Side-chain edits in an antibody Fv against a Fretibacterium phage tail assembly protein

The target was a phage tail assembly protein from Fretibacterium, whose residues carry no prefix below: MQIKLSHPVVSDGTELRVLNLRRPKVRDVLLAAKIGGTDEEKEIRVLANLCEVAPDVVEELDMADYKKLQDGYRSFFEEDGRA

The starting Fv had heavy (H:) and light (L:) chains, each numbered sequentially: VH: QVQLKESGPGLVAPSQSLSITCTVSGFSITRYAVHWVRQPPGKGLEWLGVIAYDGLPIYNSALMSRVSISKDNSKSQVFLKMKSLQTDDTAMYYCARLRIYPSTNPDSMSYWGQGTSVTVSS VL: QAVVTQESALTTSPGETVTLTCRSSTGASIGLYYINWVQEKPDHLFTGLIGGTSNRLPGVPARFSGSLIGDKAALTITGAQTEDEAIYFCALSRLLSMVFGGGTKLTVL

This is the structural model for those sequences.
Amino acid sequence: MQIKLSHPVVSDGTELRVLNLRRPKVRDVLLAAKIGGTDEEKEIRVLANLCEVAPDVVEELDMADYKKLQDGYRSFFEEDGRA
Amino acid sequence: QVQLKESGPGLVAPSQSLSITCTVSGFSITRYAVHWVRQPPGKGLEWLGVIAYDGLPIYNSALMSRVSISKDNSKSQVFLKMKSLQTDDTAMYYCARLRIYPSTNPDSMSYWGQGTSVTVSS
Amino acid sequence: QAVVTQESALTTSPGETVTLTCRSSTGASIGLYYINWVQEKPDHLFTGLIGGTSNRLPGVPARFSGSLIGDKAALTITGAQTEDEAIYFCALSRLLSMVFGGGTKLTVL
């Protein structure tokens, strides 16, 4: 799933304008749970893993773009109704 | 018409396991997620977890060591299992289909089961 | 895990506008949650009112609306009716969690 950023972010000197969010697996959720932390920190880690970027890339996103990642993740839970 | 119905044991001894079955009709659990929620007597609601349409479960992190959610698509059934019950697990247990995020679909509603009472007592 | 805070009780009168609020204890932006509102009537009769923060569910009377106000989610009943006397729960949903508030008992006198 392609997520276009309204506010591009820089990662290792490269400007990112698009993030590619892959379908989550049970392993992705379990890895976040092992690290611990707040629900916010775990969520950032899951999204970073699904986009194959460092967590600090997700932390630097504009809130509107972060919301797009959340909505993309949620779309994998219900085919018609979106969990 | 959409319905969810919980069936559970009623009474469970401490340290034992709980199994509750949610039987659904009027929709497919291959298209909608199903949530589990409980309400202790005189208290508010506690979310236990959800199983997505493709079978991915997400659990309340405070309970995830004791909770398991699974389903059988062919029987239209969702299962809640909890282990190591204590008296504070006494509650009404509900399965529900919840409208979580924005939708323009007029059939995108929330539906709750009637609940099943579980008492944990020696 | 976040604690979700609601007013424990509110009293209103038929025809008045009343607003119930819901917030997280973690200080996280309320805009990162989807908020659901659920009505409980005797005996454990749960009815979904609002999903996706502001979307009134089908068949729910137009007097119910959901919104964000500052750092809080809000359920507003414009022109309360005697049948609106109930317990109202909000649920704050993120990707890995859903947390219910303690519920607000609304009395309509």
């Amino acid at each position: 799933m392609q997520i276009k950023l309204s506010h591009p972010v820089v990662s290792d000197g490269t400007e990112l304008r698009v993030l590619n969010l892959r379908r989550p697996k049970v392993r992705d959720v379990l890895l976040a749970a092992k690290i611990g932390g707040t629900d916010e920190e775990k969520e950032i880690r899951v999204l970073a893993n699904l986009c194959e970027v460092a967590p600090d890339v997700v932390e630097e996103l504009d809130m509107a773009d972060y919301k797009k990642l959340q909505d993309g993740y949620r779309s994998f839970f219900e085919e018609d109704g979106r969990a | 018409q959409v319905q969810l119905k919980e069936s559970g044991p009623g009474l469970v001894a401490p340290s034992q396991s709980l199994s509750i079955t949610c039987t659904v009709s009027g929709f497919s659990i291959t298209r909608y997620a199903v949530h589990w929620v409980r309400q202790p007597p005189g208290k508010g609601l506690e979310w236990l977890g959800v199983i997505a349409y493709d079978g991915l479960p997400i659990y309340n992190s405070a309970l995830m060591s004791r909770v398991s959610i699974s389903k059988d698509n062919s029987k239209s059934q969702v299962f809640l299992k909890m282990k190591s019950l204590q008296t504070d697990d006494t509650a009404m247990y509900y399965c529900a289909r919840l409208r979580i995020y924005p939708s323009t679909n007029p059939d995108s509603m929330s539906y709750w089961g009637q609940g099943t009472s579980v008492t944990v007592s020696s | 895990q976040a604690v979700v805070t609601q007013e424990s009780a509110l009293t209103t009168s038929p025809g008045e506008t009343v607003t119930l609020t819901c917030r997280s204890s973690t200080g996280a932006s309320i805009g990162l949650y989807y908020i659901n509102w659920v009505q409980e009537k005797p005996d454990h009769l749960f009815t979904g009112l609002i999903g996706g923060t502001s979307n009134r569910l089908p068949g729910v009377p137009a007097r119910f609306s959901g919104s964000l106000i500052g750092d809080k989610a809000a359920l507003t009943i414009t022109g309360a009716q005697t049948e609106d006397e109930a317990i109202y729960f909000c649920a704050l949903s993120r990707l890995l969690s859903m947390v219910f508030g303690g519920g607000t008992k609304l009395t309509v006198l």

Every structure and effect reported here came from computational prediction of the interface, and none was measured.

Round 1. H:Arg31→His + H:Ile100→Leu + L:Tyr33→Gly + L:Leu95→Trp rendered the binder less potent, by prediction, than the starting design, which served as the reference. H:Arg31 had formed a salt bridge with Asp80, and L:Leu95 had nestled among the helical residues Glu43, Leu47, Gln70, Tyr73 and Arg74. The variant could not be placed reliably, so a lost charge pair and crowding by tryptophan were only possible explanations.

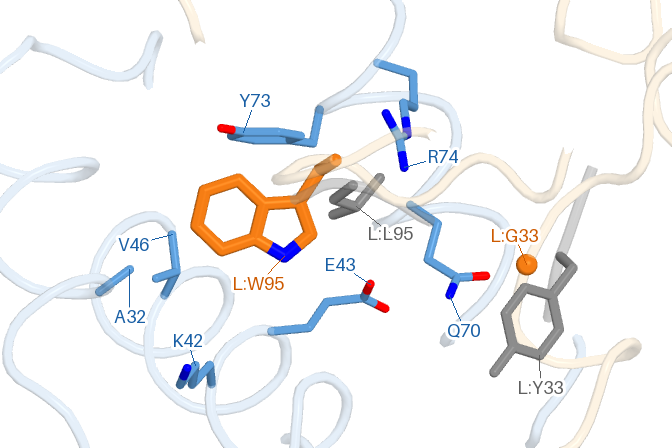
L:Leu95→Trp + L:Tyr33→Gly near Glu43, Gln70 and Tyr73, with old side chains in gray, new ones in orange and target residues in blue. Dashes in these pictures mark polar contacts in a single prediction; the text counts only contacts that most of the models share.

Round 2. Edited by H:Ile58→Val, the binder was predicted to bind about as strongly as the reference. Isoleucine had touched Val29 and Phe77, whereas the shorter valine reached only Phe77. The Val29 contact thus appeared dispensable, but the edit was not kept.

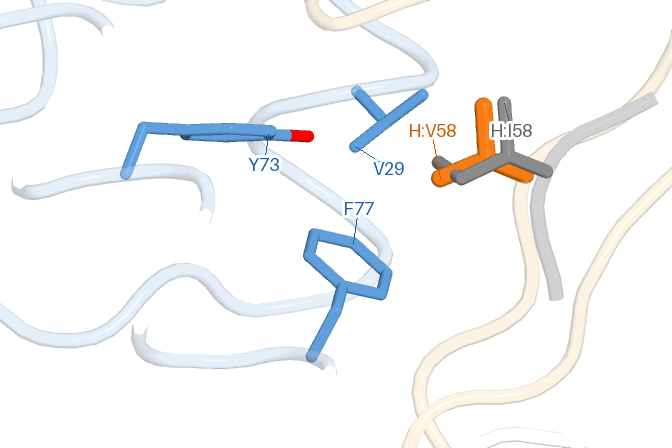
H:Ile58→Val beside Val29, Tyr73 and Phe77.

Round 3. H:Tyr53→Leu + H:Tyr101→Ile + L:Gly31→Ser seemed to leave computed affinity where it was, and the reference stood. H:Leu53 gave up the tyrosine's hydrogen bond to Arg23 but preserved the backbone bond to Phe77. H:Ile101 still lay against Arg74, while L:Ser31 lost the glycine's backbone bond to Lys67. New heavy-chain contacts with Glu79 and Asp80 may have offset these losses.

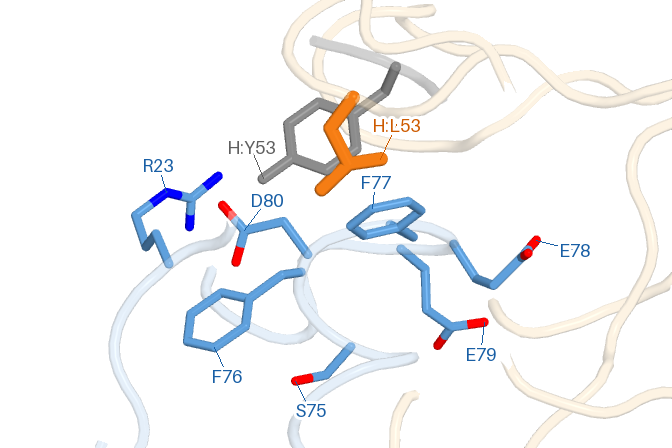
H:Tyr53→Leu with Arg23 and the stretch from Ser75 to Asp80.

Round 4. Under H:Arg99→Glu + H:Tyr101→Trp + L:Ser97→Thr, predicted affinity went down. Of the original residues, only H:Tyr101 had made substantial contact, against Arg74. No dependable model of the new complex emerged, although an added negative charge near the acidic Glu78–Asp80 loop could have been unfavorable.

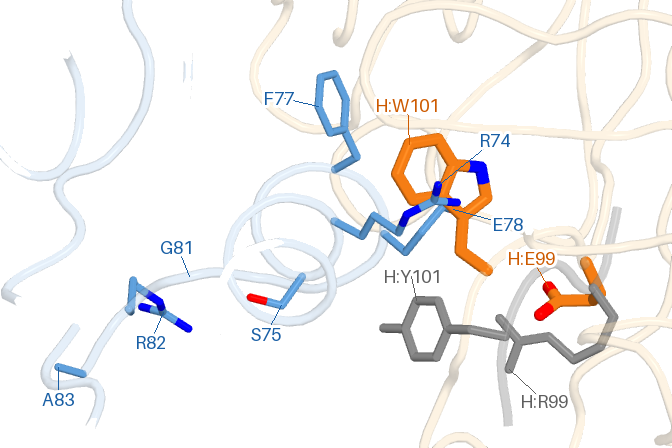
H:Tyr101→Trp + H:Arg99→Glu near Arg74, Ser75 and Glu78.

Round 5. With the reference as the baseline, H:Tyr32→Arg + H:Ile100→Tyr + L:Ala28→Arg + L:Arg94→Glu lowered predicted affinity sharply. L:Arg94 had formed salt bridges with Glu40 and Glu43, so reversing its charge plausibly turned attraction into repulsion. The variant's placement was uncertain, however, and the other edits may have contributed.

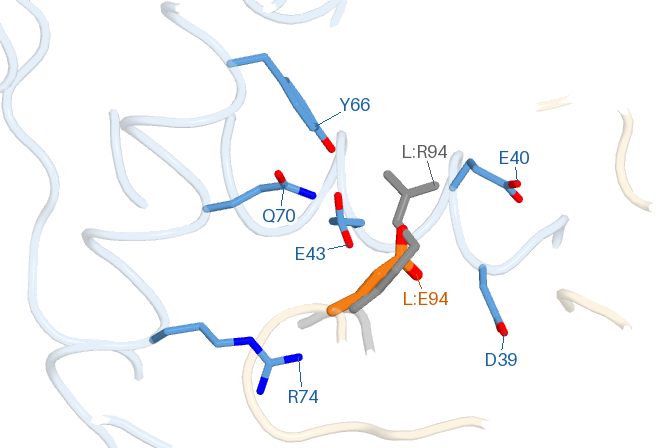
L:Arg94→Glu near Asp39, Glu40 and Glu43, with the variant superposed on the reference.

Round 6. H:Ala52→Ser + H:Ile100→Thr + H:Tyr101→Thr made the modelled binder more potent, and this design became the reference. H:Ile100 had lacked a stable partner, but both threonines now hydrogen-bonded to Glu78 through side chain and backbone. H:Ser52 stayed against Phe77, and H:Thr101 against Arg74. H:Arg31 and H:Ala33 also gained backbone bonds to Asp80 and Glu78, respectively. Small hydroxyl-bearing side chains appeared to suit this acidic loop, though no edit was tested alone.

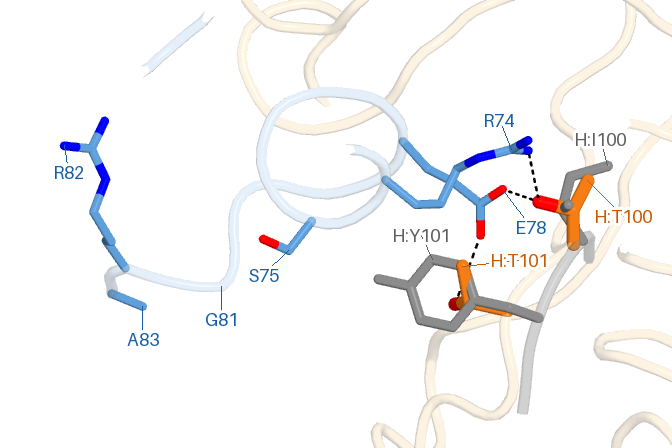
H:Tyr101→Thr + H:Ile100→Thr near Arg74, Ser75 and Glu78.

Round 7. When edited by H:Ser52→Thr + H:Tyr53→Phe + L:Leu95→Phe, the binder was expected to bind far less strongly. H:Tyr53 had hydrogen-bonded to Arg23 and the Ser75 backbone, which a phenylalanine side chain cannot do. Yet leucine had been tolerated there in round 3, so added bulk at L:95 or H:52 was also suspect. The predicted complex was too uncertain to settle the matter.

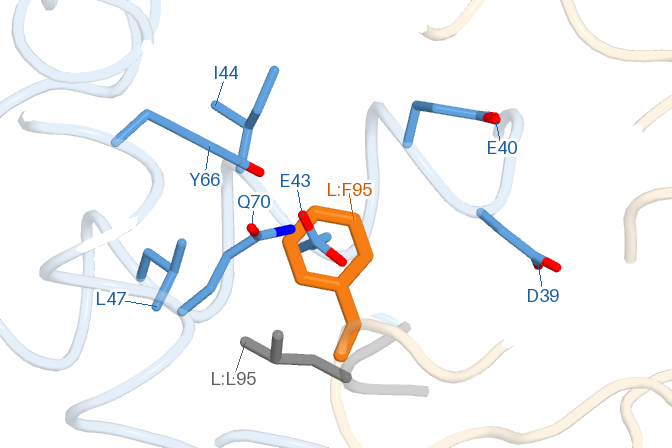
L:Leu95→Phe among Glu43, Leu47 and Gln70, overlaid on the reference pose.

Round 8. H:Arg99→Phe + L:Leu32→Glu + L:Tyr33→Phe appeared to leave predicted affinity much lower. L:Leu32 had rested against Met63 and Tyr66, whereas the other two residues had only grazed the target. A carboxylate would probably suit that hydrophobic patch poorly, although no reliable structure showed this.

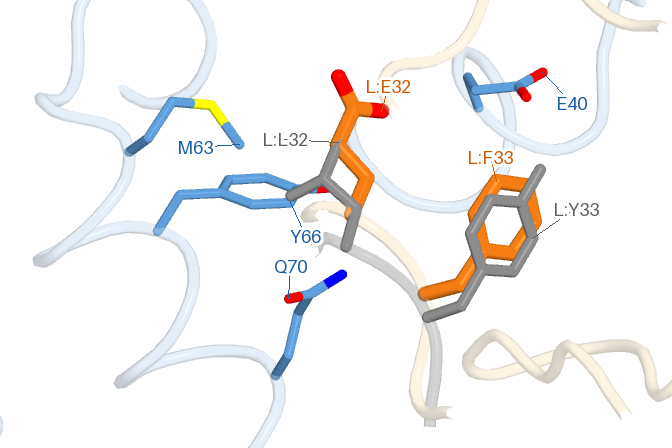
L:Leu32→Glu + L:Tyr33→Phe with Glu40, Met63, Tyr66 and Gln70.

Round 9. Under H:Ile58→Val + H:Arg99→Leu + H:Thr101→Gly + L:Leu32→Gly, computed affinity fell steeply, and the binding mode was unresolved. The glycines removed the H:Thr101 hydroxyl that had bonded to Glu78 and the L:Leu32 side chain that had covered Met63 and Tyr66. They may also have loosened their loops. The valine, neutral in round 2, was the least likely cause.

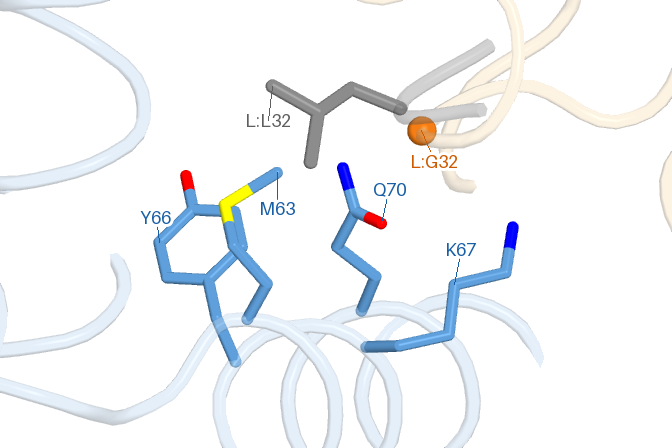
L:Leu32→Gly near Met63 and Tyr66, with the variant superposed on the reference.

Round 10. Against the reference, H:Tyr32→Lys + H:Met109→Asn + L:Arg94→Met + L:Ser97→Arg raised predicted affinity greatly, and all four edits were carried forward. L:Met94 gave up the arginine's salt bridges to Glu40 and Glu43 and settled against Asp39. L:Arg97 formed a salt bridge with Asp39, which the serine had merely brushed, and L:Tyr33 gained a hydrogen bond to Glu43. In the heavy chain, H:Lys32 lost the tyrosine's contact with Glu79, H:Asn109 stayed off the target, and several bonds to Glu78 disappeared. The gain therefore probably came from the light-chain pair, which relocated a positive charge along this acidic helix.

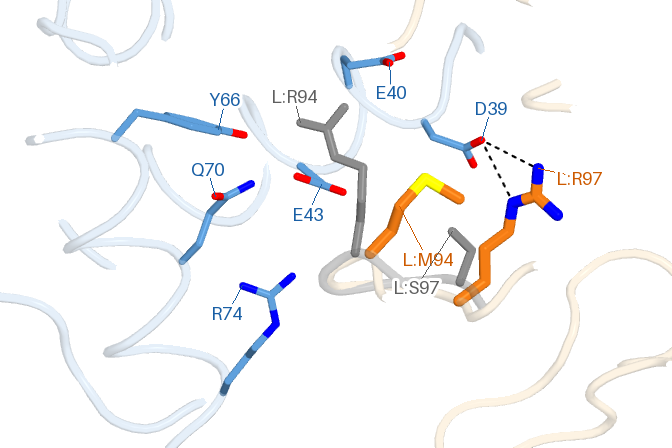
L:Arg94→Met + L:Ser97→Arg beside Asp39, Glu40 and Glu43.

Round 11. H:Thr100→His left the binder about as potent as the new reference in the prediction, and was not adopted. Neither residue engaged the target consistently in this background, which may explain why the exchange mattered little.

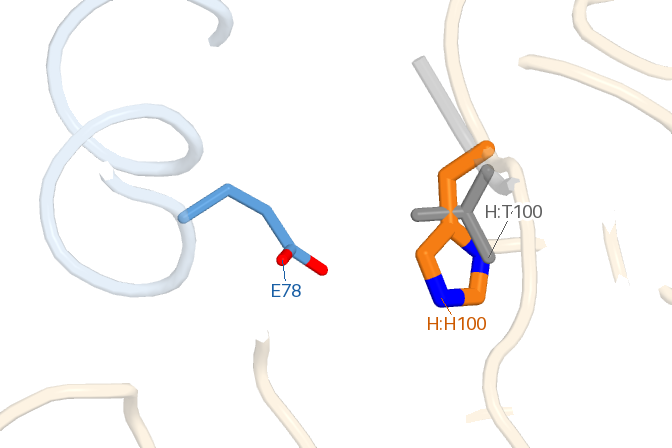
H:Thr100→His shown with Glu78.

Round 12. Edited by L:Met94→His alone, the binder was predicted to bind far more weakly. Methionine had lain against Asp39, and the histidine variant could not be positioned with confidence. Since arginine and methionine had both been accommodated, the site may prefer a long, flexible, non-acidic side chain to a rigid ring.

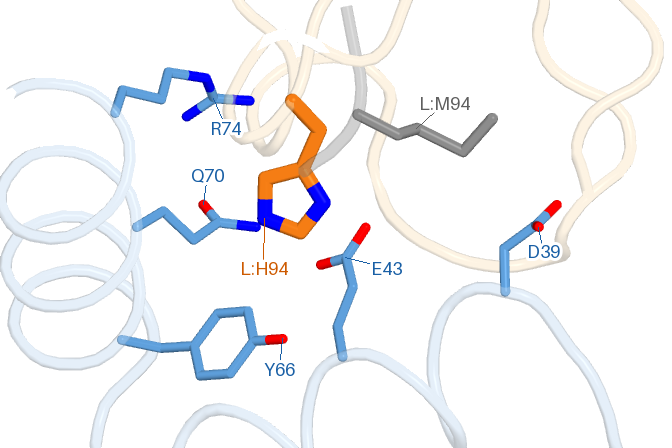
L:Met94→His near Asp39, Glu43 and Arg74, overlaid on the reference pose.

Round 13. H:Ala33→Gly + L:Leu32→Val + L:Leu96→Tyr seemed to leave modelled affinity far lower. L:Leu96 had fitted against Lys42, Glu43 and Val46, where tyrosine may have been too large, and valine may have fallen short of the Met63 and Tyr66 patch. H:Ala33 had made only glancing contacts. Without a trustworthy structure, these explanations remained tentative.

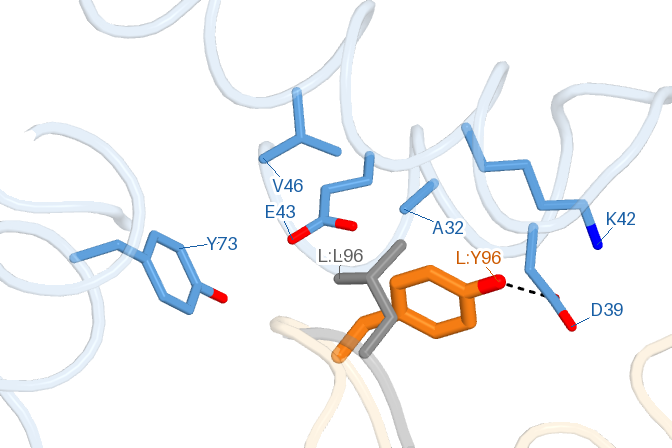
L:Leu96→Tyr among Ala32, Lys42, Glu43 and Val46.

Round 14. Under H:Lys32→Tyr, predicted affinity went up, and the variant became the reference. Lysine had scarcely reached Glu78, whereas the restored ring lay against Glu79. H:Thr100 regained its backbone bond to Glu78, and L:Leu95 added one to Tyr73. This single reversal suggested that round 10 had succeeded despite its lysine, and that a positive charge near acidic residues was not sufficient in itself.

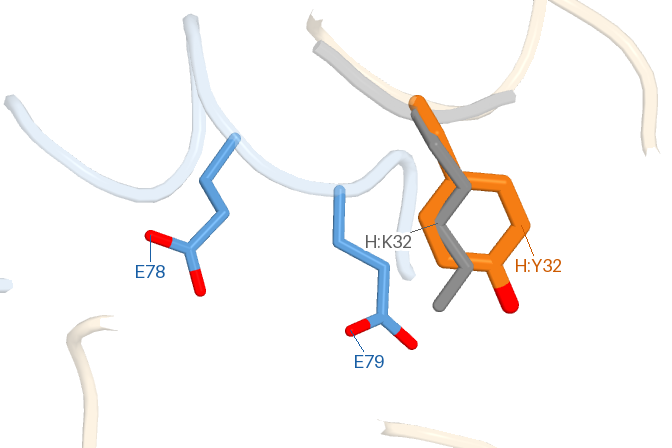
H:Lys32→Tyr beside Glu78 and Glu79.

Round 15. Relative to that reference, H:Ser52→Ala + H:Arg99→Leu + H:Thr100→Ile lowered computed affinity greatly. H:Ile100 still touched Glu78 but lost the threonine's hydrogen bonds to it. H:Ala52 remained against Phe77, and H:Leu99 made no lasting contact. The backbone bond from H:Tyr53 to Phe77 and the bond from H:Asn105 to Glu79 also vanished, suggesting a wider loosening along the loop.

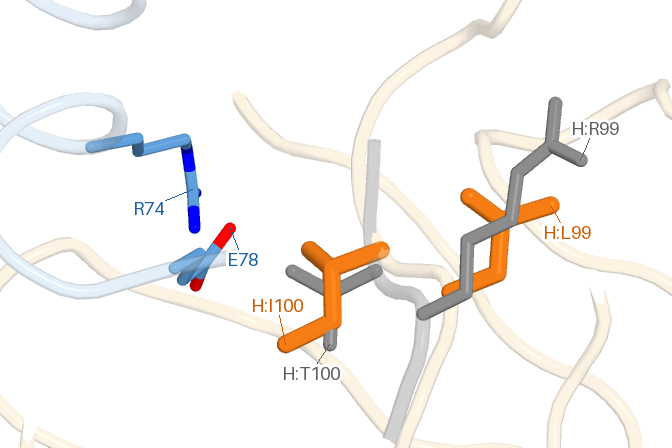
H:Thr100→Ile + H:Arg99→Leu with Arg74 and Glu78.

Round 16. H:Arg99→Gly + L:Gly27→Asp + L:Tyr34→Leu + L:Leu95→Ile rendered the binder far less potent by prediction. L:Tyr34 had hydrogen-bonded to Lys67 and Asp71, bonds unavailable to a leucine side chain. Isoleucine, which branches nearer the backbone, may also have fitted the L:Leu95 site poorly. The variant's orientation was too doubtful to confirm either idea.

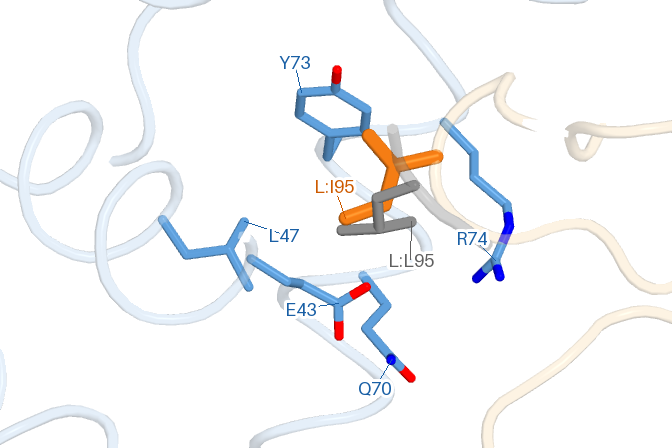
L:Leu95→Ile among Glu43, Leu47, Gln70, Tyr73 and Arg74, superposed on the reference.

The best design was that of round 14, predicted to bind far more strongly than the start and modelled with a confident interface. It carried H:Ala52→Ser + H:Ile100→Thr + H:Tyr101→Thr + H:Met109→Asn + L:Arg94→Met + L:Ser97→Arg.

Its sequence was: VH: QVQLKESGPGLVAPSQSLSITCTVSGFSITRYAVHWVRQPPGKGLEWLGVISYDGLPIYNSALMSRVSISKDNSKSQVFLKMKSLQTDDTAMYYCARLRTTPSTNPDSNSYWGQGTSVTVSS VL: QAVVTQESALTTSPGETVTLTCRSSTGASIGLYYINWVQEKPDHLFTGLIGGTSNRLPGVPARFSGSLIGDKAALTITGAQTEDEAIYFCALSMLLRMVFGGGTKLTVL

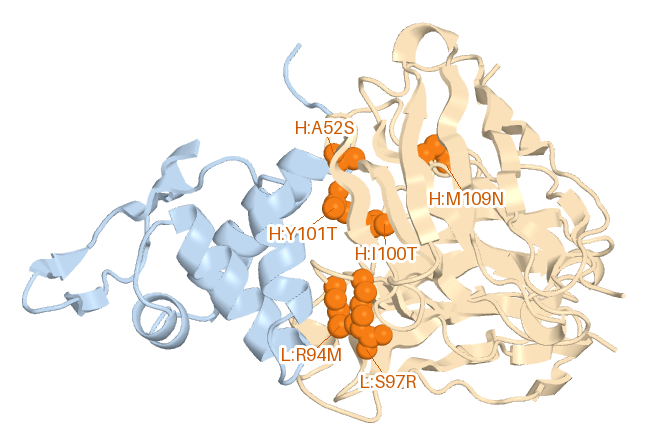
The whole final complex, with the target in pale blue, the binder in pale orange and side chains that differ from the start as orange spheres.

In the heavy chain, the predictions favored hydrogen bonding along the Glu78–Asp80 loop, supplied by a small hydroxyl side chain at H:100, by H:Asn105 and by the backbone of H:Arg31 and H:Ala33. Tyrosine was preferred to lysine at H:32. Nearby, H:Ser52, H:Tyr53, H:Leu56 and H:Ile58 surrounded Phe77, with some latitude at H:53 and H:58, while H:Asp54 paired with Arg23.

On the target's helices, the favored designs had leucines at L:32, L:95 and L:96, hydrogen-bonding tyrosines at L:33 and L:34, and a flexible L:Met94 together with a positive L:Arg97 facing Asp39. The clearest edit to avoid was histidine at L:94. On the weaker evidence of combined edits, the predictions also disfavored an acid at L:94, shortening or charging L:Leu32, reshaping L:Leu95 or L:Leu96, and replacing H:Arg99, whose slight contact with the target did not explain its apparent importance.